Side-chain replacements in an antibody Fv against a Bradyrhizobium PepSY protein

The target is a PepSY domain-containing protein from Bradyrhizobium, possibly a single domain of it: MNPHALIHKLAAFKGWQLIKAIDDIKSIVEPLGYSVNVTGGLVNVGSIDNEPTRLNVRIDADSIIKSFSIG

The starting design is an antibody Fv: VH: QVHLVQSGSELKKPGASVKVSCKASGYTFTKKIMKWVRQAPGQGLEWMGWIDPKLGLPAYAQGFTGRFVFSLDTSVDTAFLEISSLKTEDTGIYYCATGEGNIDDEDGDYVFRLEVWGRGTLVTVSS VL: QSVLTQPPSASGTPGQSVNISCSGSSSNIGKPHVYWYQQLPGTAPKLLIYRNNQRPSGVPDRFSGSKSDTSASLAISGLRSEDEADYYCATVDIFLGVVLFGGGTKLTVL

Backbone model:
């Protein structure tokens, strides 16, 4: 699947509490060969690398999903 | 204000092709997902899929992965639906639709929310 | 048959309230959002409700949405003759990446 198409599909989870959505997100992307990485909130990412099969899920301090990126 | 103008009705024979246009105005064309919905005569609404106008990348619902092609001309802010090898069951009204939300807006449902609709294009396929 | 089940028809008299139901499952109605569309005779659909219970600008507050884990409801209070239309619920099948529409409910105002 094209990475842009995947990100648009996952955008429906924006505004969800992470814990309510994470299993569904994994079920969608792990069969496609992506790993899931959570960033933001209290999670320190620290990394500037670009992994083409890593889905980044950014959350806020209340663990609300804000955005998705691949890299 | 966001506005979509669709091309006029088409009368076709089975086996022909048709290309329906949807001209957008009132927004930056590349910032909003364009969606397509079909309604067969006397029937409900059926999701066909969408196209990302920035990259020209379509996504089709399962029943629409063959003879249906979404495309764009960003120089005239127009989306197209092309149907090849027309069948009588393709008869229906074809709507384009978009939303007030832009790609990457925080509320997230911009891909699937159908806020602004064209008036529809009737395609009649009959021998 | 649609995955989202709506009654094929509903009716009410002017000034009354009516509810239009939409039955599904926790995998569709429970996720991620429910939408409602009004289609007046001979016209394109119009968005009435998005994100379960939000109204776009220009939709009167007599239209309201609610949902549970497996069903959704559109409530119309102060019913008017111009409310006579077809009403569709919709949700997203996130695994397929598509919108699912209910089969529609024809509302008659008597």
């Amino acid at each position: 699947m094209n990475p842009h198409a995947l990100i648009h599909k996952l955008a429906a989870f924006k505004g969800w509490q992470l814990i309510k959505a994470i299993d569904d997100i994994k079920s969608i992307v792990e069969p496609l060969g992506y790993s899931v990485n959570v960033t933001g909130g209290l999670v320190n990412v620290g990394s500037i690398d670009n992994e083409p099969t890593r889905l980044n899920v950014r959350i806020d301090a209340d663990s609300i999903i804000k955005s998705f990126s691949i890299g | 204000q966001v506005h979509l103008v669709q091309s006029g009705s088409e009368l076709k024979k089975p086996g022909a092709s048709v290309k329906v246009s949807c001209k957008a105005s009132g927004y930056t064309f590349t910032k909003k997902i364009m969606k397509w919905v079909r309604q067969a005569p006397g029937q409900g609404l059926e999701w066909m899929g969408w196209i990302d106008p920035k990259l020209g990348l379509p996504a089709y619902a399962q029943g629409f992965t063959g003879r249906f092609v979404f495309s764009l001309d960003t120089s005239v802010d127009t989306a197209f639906l092309e149907i090849s090898s027309l069948k009588t069951e393709d008869t229906g009204i074809y709507y384009c639709a978009t939303g007030e939300g832009n790609i990457d807006d925080e509320d997230g449902d911009y891909v699937f929310r159908l806020e602004v609709w064209g008036r529809g294009t009737l395609v009649t396929v009959s021998s | 048959q649609s995955v989202l089940t709506q009654p094929p028809s509903a009716s009410g008299t002017p000034g009354q309230s009516v509810n239009i139901s939409c039955s599904g499952s926790s995998s569709n109605i429970g996720k991620p959002h429910v939408y409602w569309y009004q289609q007046l005779p001979g016209t394109a659909p119009k968005l009435l409700i998005y994100r379960n219970n939000q109204r776009p600008s220009g939709v009167p507050d007599r239209f309201s949405g609610s949902k549970s884990d497996t069903s959704a409801s559109l409530a119309i209070s102060g019913l008017r003759s111009e409310d006579e239309a077809d009403y569709y619920c919709a949700t997203v099948d996130i695994f397929l990446g598509v919108v699912l529409f209910g089969g529609g409910t024809k509302l008659t105002v008597l």

All structures here, and all verdicts on stronger, weaker or unchanged binding, come from computation rather than measurement. Heavy- and light-chain residues carry the prefixes H: and L:, and unprefixed residues belong to the target. Numbering is sequential along each chain.

The Fv sits on the helix running from His4 to Phe13. The heavy chain surrounds His8: H:Ile33, H:Trp50 and H:Val111 pack against it, while H:Asp52 and H:Tyr110 also hydrogen-bond to it. CDR-H3 reaches on to Lys14 and Lys66, and the light chain covers Phe13, Trp16, Asp24 and Ile28. Each variant is built on, and compared with, the working design, the best found up to that point.

Variant 1. H:p.Trp50Pro and H:p.Leu57Ile alter CDR-H2, where the tryptophan rests on Ala5 and His8 and the leucine on Asn2. Predicted binding is weaker, so both are dropped. The variant cannot be placed reliably on the target. Losing a broad ring beside His8 is a plausible cause, though the replacements are not tested separately.

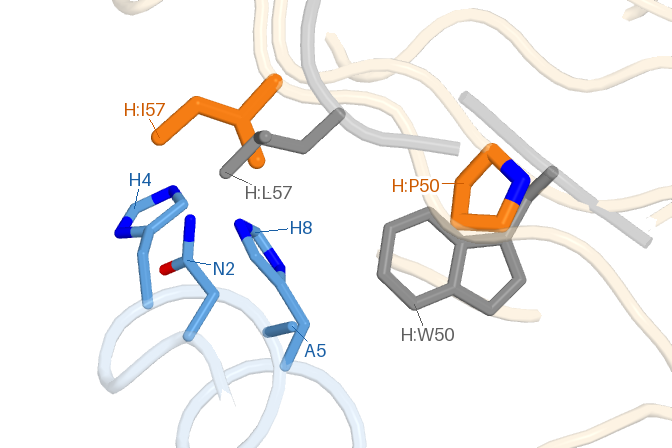
H:p.Trp50Pro and H:p.Leu57Ile with Asn2, His4, Ala5 and His8, showing old side chains in gray, new ones in orange and target residues in blue. In every panel, a dashed line is a polar contact in that particular model; the text counts only contacts that most of the models share.

Variant 2. L:p.Ile94Phe enlarges a CDR-L3 residue that lies against Phe13 and Ile28. Predicted affinity is about the same, and isoleucine stays. The binding geometry is uncertain, leaving no evidence that the ring adds useful packing.

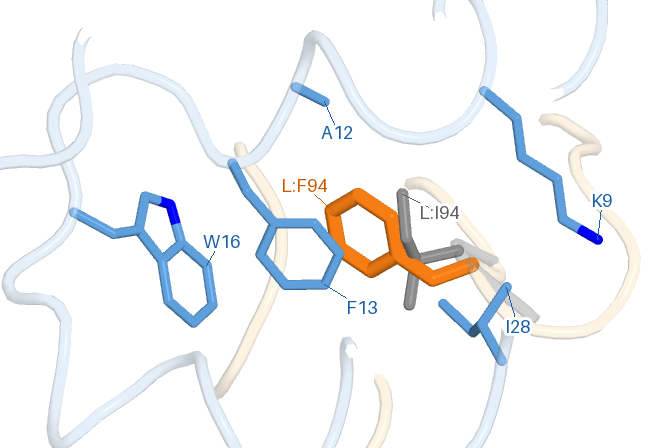
L:p.Ile94Phe with Lys9, Ala12, Phe13, Trp16 and Ile28.

Variant 3. H:p.Asp104Tyr replaces a CDR-H3 aspartate that only grazes Lys14. The variant is expected to be a weaker binder and is set aside. With no dependable model of the complex, contacts do not explain why, although negative charge near the lysine may matter.

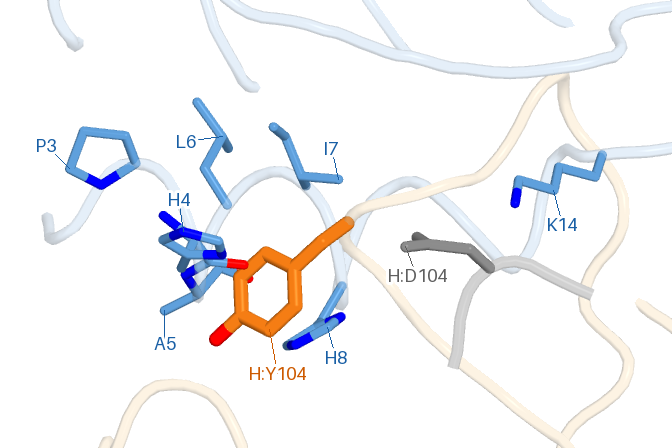
H:p.Asp104Tyr laid onto the earlier pose, with the target stretch from Pro3 to His8 and with Lys14.

Variant 4. H:p.Leu57Tyr, H:p.Tyr110Leu and L:p.Phe95Arg come together. H:Leu57 touches Asn2; H:Tyr110 hydrogen-bonds to His8 and packs against it and Ala11; L:Phe95 lies on Ile28 and bonds to Lys9 through its backbone. Predicted affinity decreases, and none is kept. No trustworthy arrangement emerges. Leucine cannot make the tyrosine's hydrogen bond, and arginine brings positive charge near Lys9, so either could contribute.

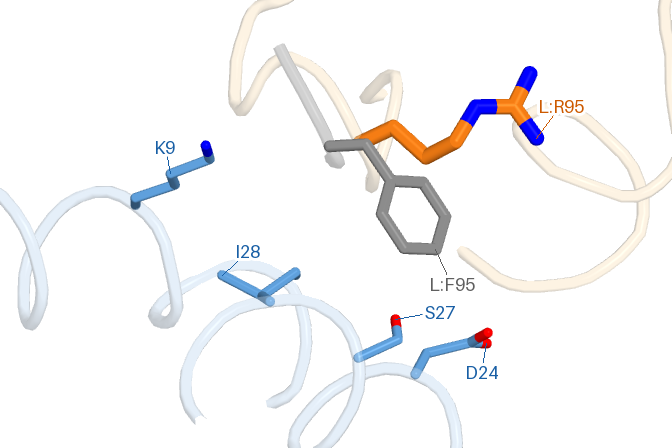
L:p.Phe95Arg with Lys9, Asp24, Ser27 and Ile28.

Variant 5. H:p.Leu55Met changes the CDR-H2 residue resting on His4. With it come H:p.Asp105Glu, at a residue whose backbone bonds to Lys14, and H:p.Asp107Thr, at one that brushes the same lysine. This combination is predicted to bind more weakly and is discarded. Its placement is unresolved, and the loss cannot be assigned to any one replacement.

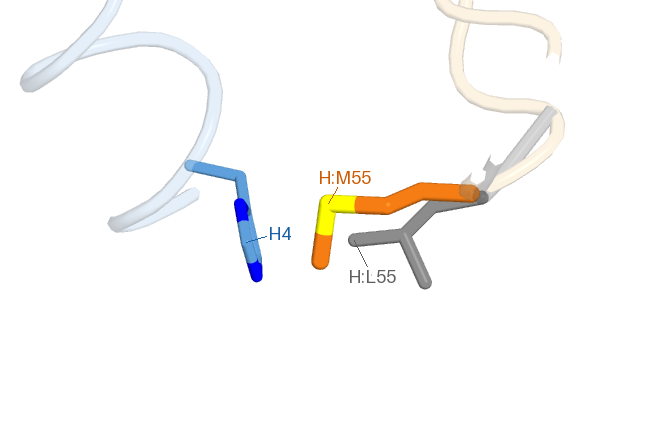
H:p.Leu55Met laid onto the earlier pose, beside His4.

Variant 6. H:p.Gly108Met adds a side chain where CDR-H3 passes lightly over Ala11, Ala12 and Lys14. Predicted binding is weaker, so glycine remains. The new contacts are uncertain, but a long nonpolar group may be a poor neighbor for the lysine's charge.

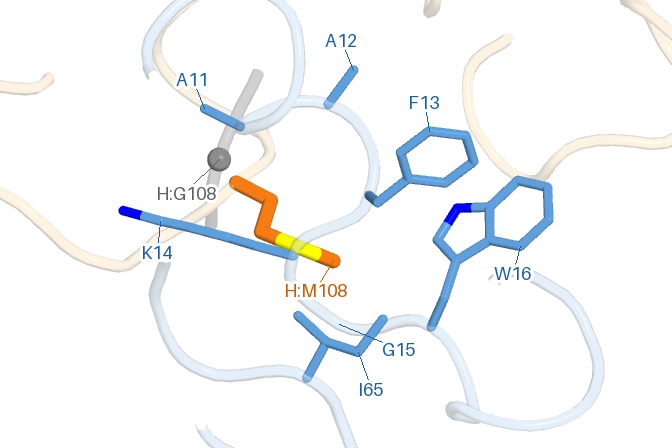
H:p.Gly108Met laid onto the earlier pose, with the target stretch from Ala11 to Trp16 and with Ile65.

Variant 7. H:p.Asp105Met acts alone on a residue that hydrogen-bonds to Lys14 through its backbone. Predicted affinity decreases, and aspartate is retained. The complex is not modelled with confidence. Methionine offers the same backbone atoms, so the aspartate side chain may help through its charge or by shaping the loop.

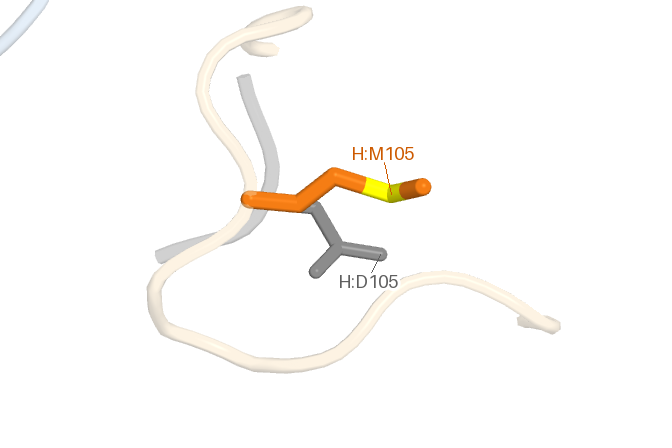
H:p.Asp105Met, with no target residue near enough to be drawn.

Variant 8. H:p.Leu55Glu puts an acid in place of the leucine on His4. The variant is predicted to bind more tightly and becomes the working design. Glutamate still packs against His4, while L:Pro32 loses contact with Ala12. No new bond accounts for the gain, though a carboxylate may suit the polar, sometimes protonated histidine better than leucine does.

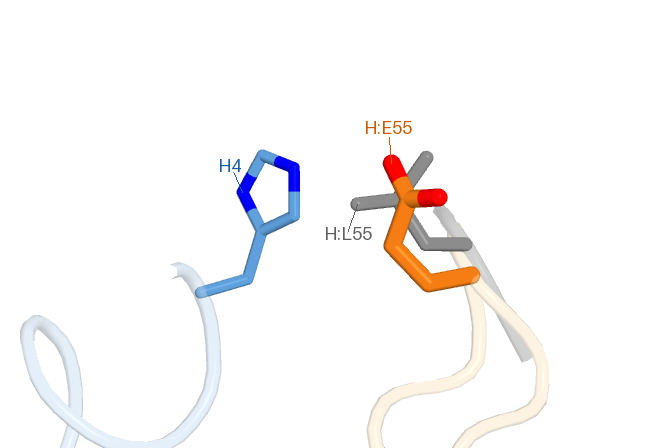
H:p.Leu55Glu beside His4.

Variant 9. H:p.Tyr110Met, L:p.His33Met and L:p.Phe95Val remove rings from both chains. H:Tyr110 bonds to His8 and covers Ala11, L:His33 in CDR-L1 now bonds to the Ala12 backbone, and L:Phe95 contacts Lys9 and Ile28. This is expected to be a much weaker binder, and it goes no further. No reliable complex is obtained. The methionines cannot reproduce those side-chain hydrogen bonds and valine has less reach toward Ile28, so the losses may add up.

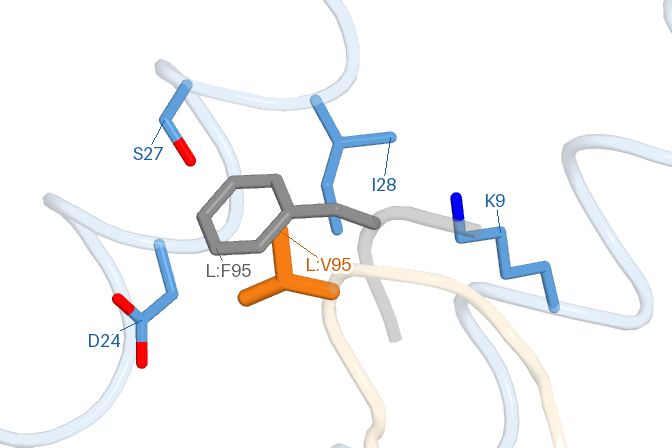
L:p.Phe95Val with Lys9, Asp24, Ser27 and Ile28.

Variant 10. H:p.Glu106Asp shortens the acid salt-bridged to Lys66, H:p.Phe112Tyr adds a hydroxyl to the ring on Ala12, and L:p.Ile94Pro replaces a residue now touching Lys9, Phe13 and Ile28. Predicted affinity increases, and all three enter the working design. H:Tyr112 stays on Ala12 and hydrogen-bonds to the Lys9 backbone, while H:Leu57 gains contact with His4. H:Asp106 merely skims Lys14 and Lys66, and L:Pro94 keeps only Phe13. The new hydrogen bond is a likely contributor, although this variant does not isolate it.

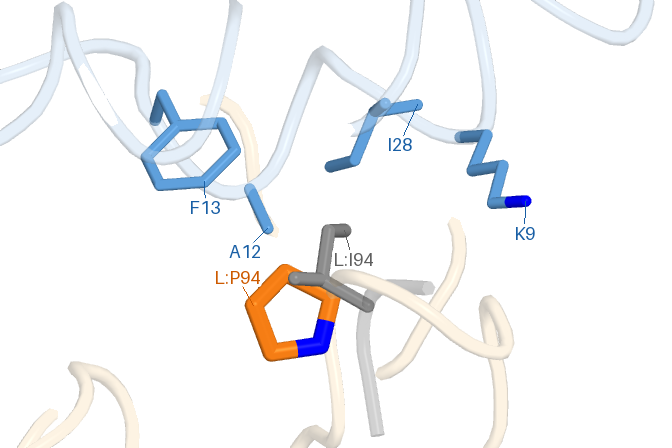
L:p.Ile94Pro with Lys9, Ala12, Phe13 and Ile28.

Variant 11. H:p.Glu55Ala trims the residue on His4, L:p.His33Tyr replaces the histidine bonded to the Ala12 backbone, and L:p.Gly97Glu fills a position just within reach of Lys9. Predicted binding is weaker, so the working design stands. The Fv shifts: L:Tyr33 lies on Lys14 and Gly15, L:Glu97 forms a salt bridge with Lys9, and H:Asp106 forms one with Arg58. Meanwhile H:Ala55 has no lasting contact, H:Trp50 leaves Ala5, and H:Leu57 leaves Asn2 and His4. The new charge pairs apparently cannot offset the loosened hold on the start of the helix.

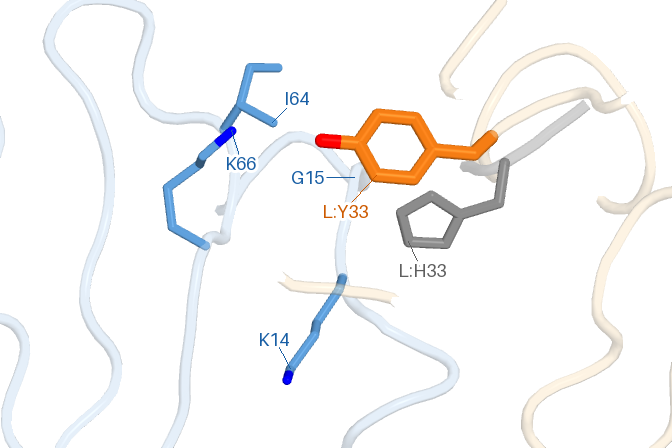
L:p.His33Tyr with Lys14, Gly15, Ile64 and Lys66, the earlier binder laid onto the new pose.

Variant 12. L:p.Lys31Ala removes the CDR-L1 lysine paired with Asp24, and L:p.Arg51Gln changes a CDR-L2 residue with no persistent contact. The pair is predicted to bind more weakly and is not carried forward. L:Ala31 touches Trp16, and L:Gln51 remains out of contact. Despite new light-chain contacts with Ala12, Lys14 and Gly15, H:Tyr112 loses its hydrogen bond and H:Leu57 slips off His4 and Ala5. The missing salt bridge may have helped hold the Fv in register.

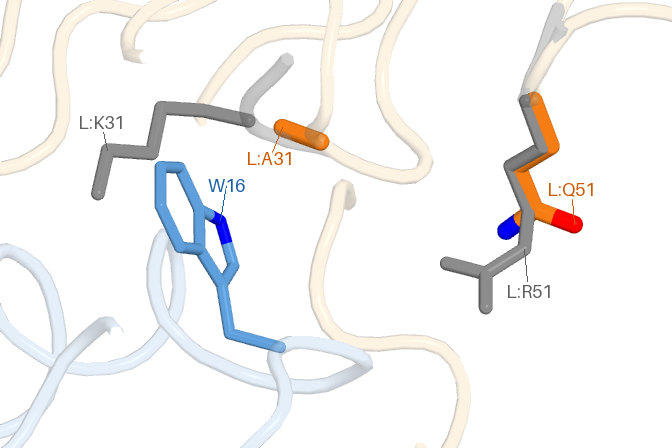
L:p.Lys31Ala and L:p.Arg51Gln with Trp16, the earlier binder laid onto the new pose.

Variant 13. H:p.Gly108Glu replaces the glycine skimming Ala11, Ala12 and Lys14, while L:p.Gly30Glu changes a CDR-L1 position that has no stable target contact. Predicted binding is much stronger, and this becomes the working design. H:Glu108 bonds to Lys14 through its backbone, H:Asp106 pairs with Arg58, and H:Asp107 packs on Lys66 with a backbone-to-backbone hydrogen bond. L:Glu30 still makes no regular contact. Added negative charge may settle CDR-H3 against this basic patch, which would fit the poorer result with methionine at H:108, but a share for L:Glu30 cannot be excluded.

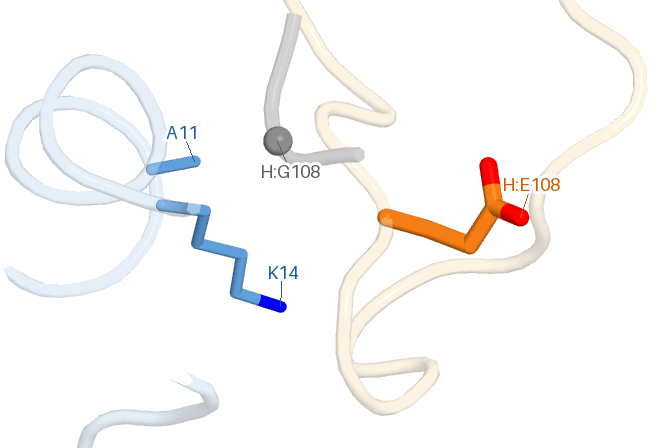
H:p.Gly108Glu with Ala11 and Lys14.

Variant 14. H:p.Tyr112Phe removes only the hydroxyl from the ring that covers Ala12 and bonds to the Lys9 backbone. Predicted affinity decreases sharply, so tyrosine stays. Phenylalanine preserves the packing but cannot make the hydrogen bond. This isolates the hydroxyl as important here and suggests it also contributed in variant 10.

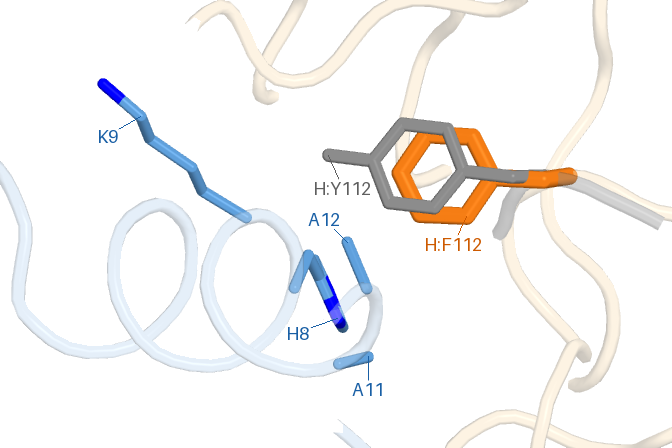
H:p.Tyr112Phe with His8, Lys9, Ala11 and Ala12.

Variant 15. H:p.Glu108Gly reverts the residue whose backbone bonds to Lys14, and H:p.Val111Pro replaces a valine lying against His8. The variant is expected to be a far weaker binder, and neither replacement is kept. Proline touches His8 and Ala11, but glycine barely reaches Lys14. H:Asp107 loses its backbone bond to Lys66, H:Trp50 leaves Ala5, and H:Leu57 leaves His4. Either the lost glutamate or proline's constrained backbone could have unsettled CDR-H3.

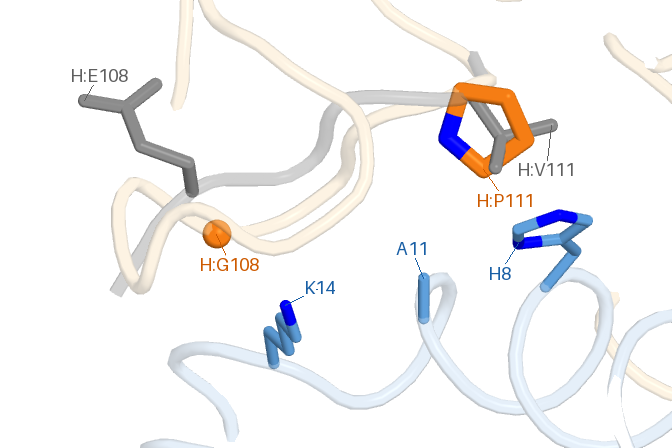
H:p.Val111Pro and H:p.Glu108Gly with His8, Ala11 and Lys14.

Variant 16. H:p.Leu57Tyr, this time alone, replaces a leucine now touching Asn2, His4 and Ala5. Predicted binding is essentially unchanged, and leucine remains. Tyrosine keeps Asn2 and Ala5 but not His4. The position seems to tolerate a ring, hinting that the other replacements caused the loss in variant 4, although the background differs.

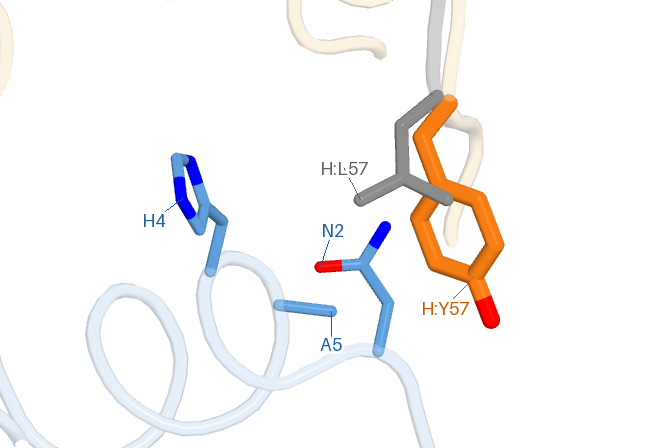
H:p.Leu57Tyr with Asn2, His4 and Ala5.

The best design overall is variant 13, which has a confidently modelled interface and is predicted to bind far more tightly than the start. It carries H:p.Leu55Glu, H:p.Glu106Asp, H:p.Gly108Glu, H:p.Phe112Tyr, L:p.Gly30Glu and L:p.Ile94Pro.

Its sequence is: VH: QVHLVQSGSELKKPGASVKVSCKASGYTFTKKIMKWVRQAPGQGLEWMGWIDPKEGLPAYAQGFTGRFVFSLDTSVDTAFLEISSLKTEDTGIYYCATGEGNIDDDDEDYVYRLEVWGRGTLVTVSS VL: QSVLTQPPSASGTPGQSVNISCSGSSSNIEKPHVYWYQQLPGTAPKLLIYRNNQRPSGVPDRFSGSKSDTSASLAISGLRSEDEADYYCATVDPFLGVVLFGGGTKLTVL

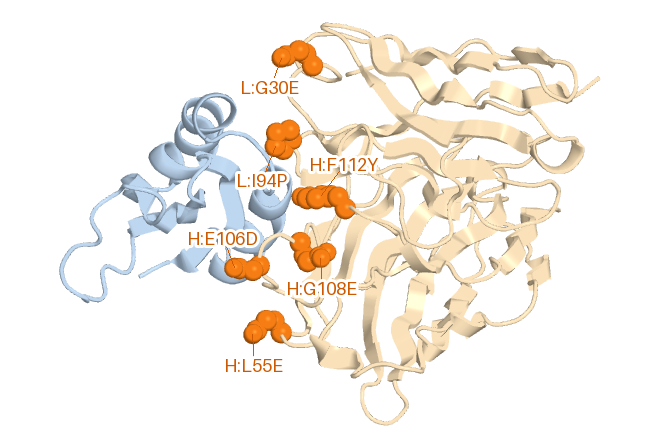
The whole final complex, with the target in pale blue, the binder in pale orange and side chains that differ from the start as orange spheres.

For this target, the predictions favor a close hold on the first helix. His8 sits among H:Ile33, H:Trp50 and H:Val111, with hydrogen bonds from H:Asp52 and H:Tyr110. Glutamate is preferred to leucine at H:55 beside His4, while H:57 accepts leucine or tyrosine. The clearest single preference is tyrosine at H:112, whose ring covers Ala12 while its hydroxyl reaches the Lys9 backbone.

They also favor an acidic CDR-H3, from H:104 to H:108, facing Lys14, Arg58 and Lys66 and engaging them through backbone hydrogen bonds as well as salt bridges. On the light chain, the favored arrangement has a positive residue at L:31 for Asp24, a compact nonpolar one at L:94 for Phe13 and an aromatic one at L:95 for Ile28, though evidence for these comes mostly from combined replacements. The predictions argue against putting hydrophobic side chains in the acidic stretch, removing the H:112 hydroxyl, stripping the rings around His8, or gaining peripheral salt bridges at the expense of contact with the helix.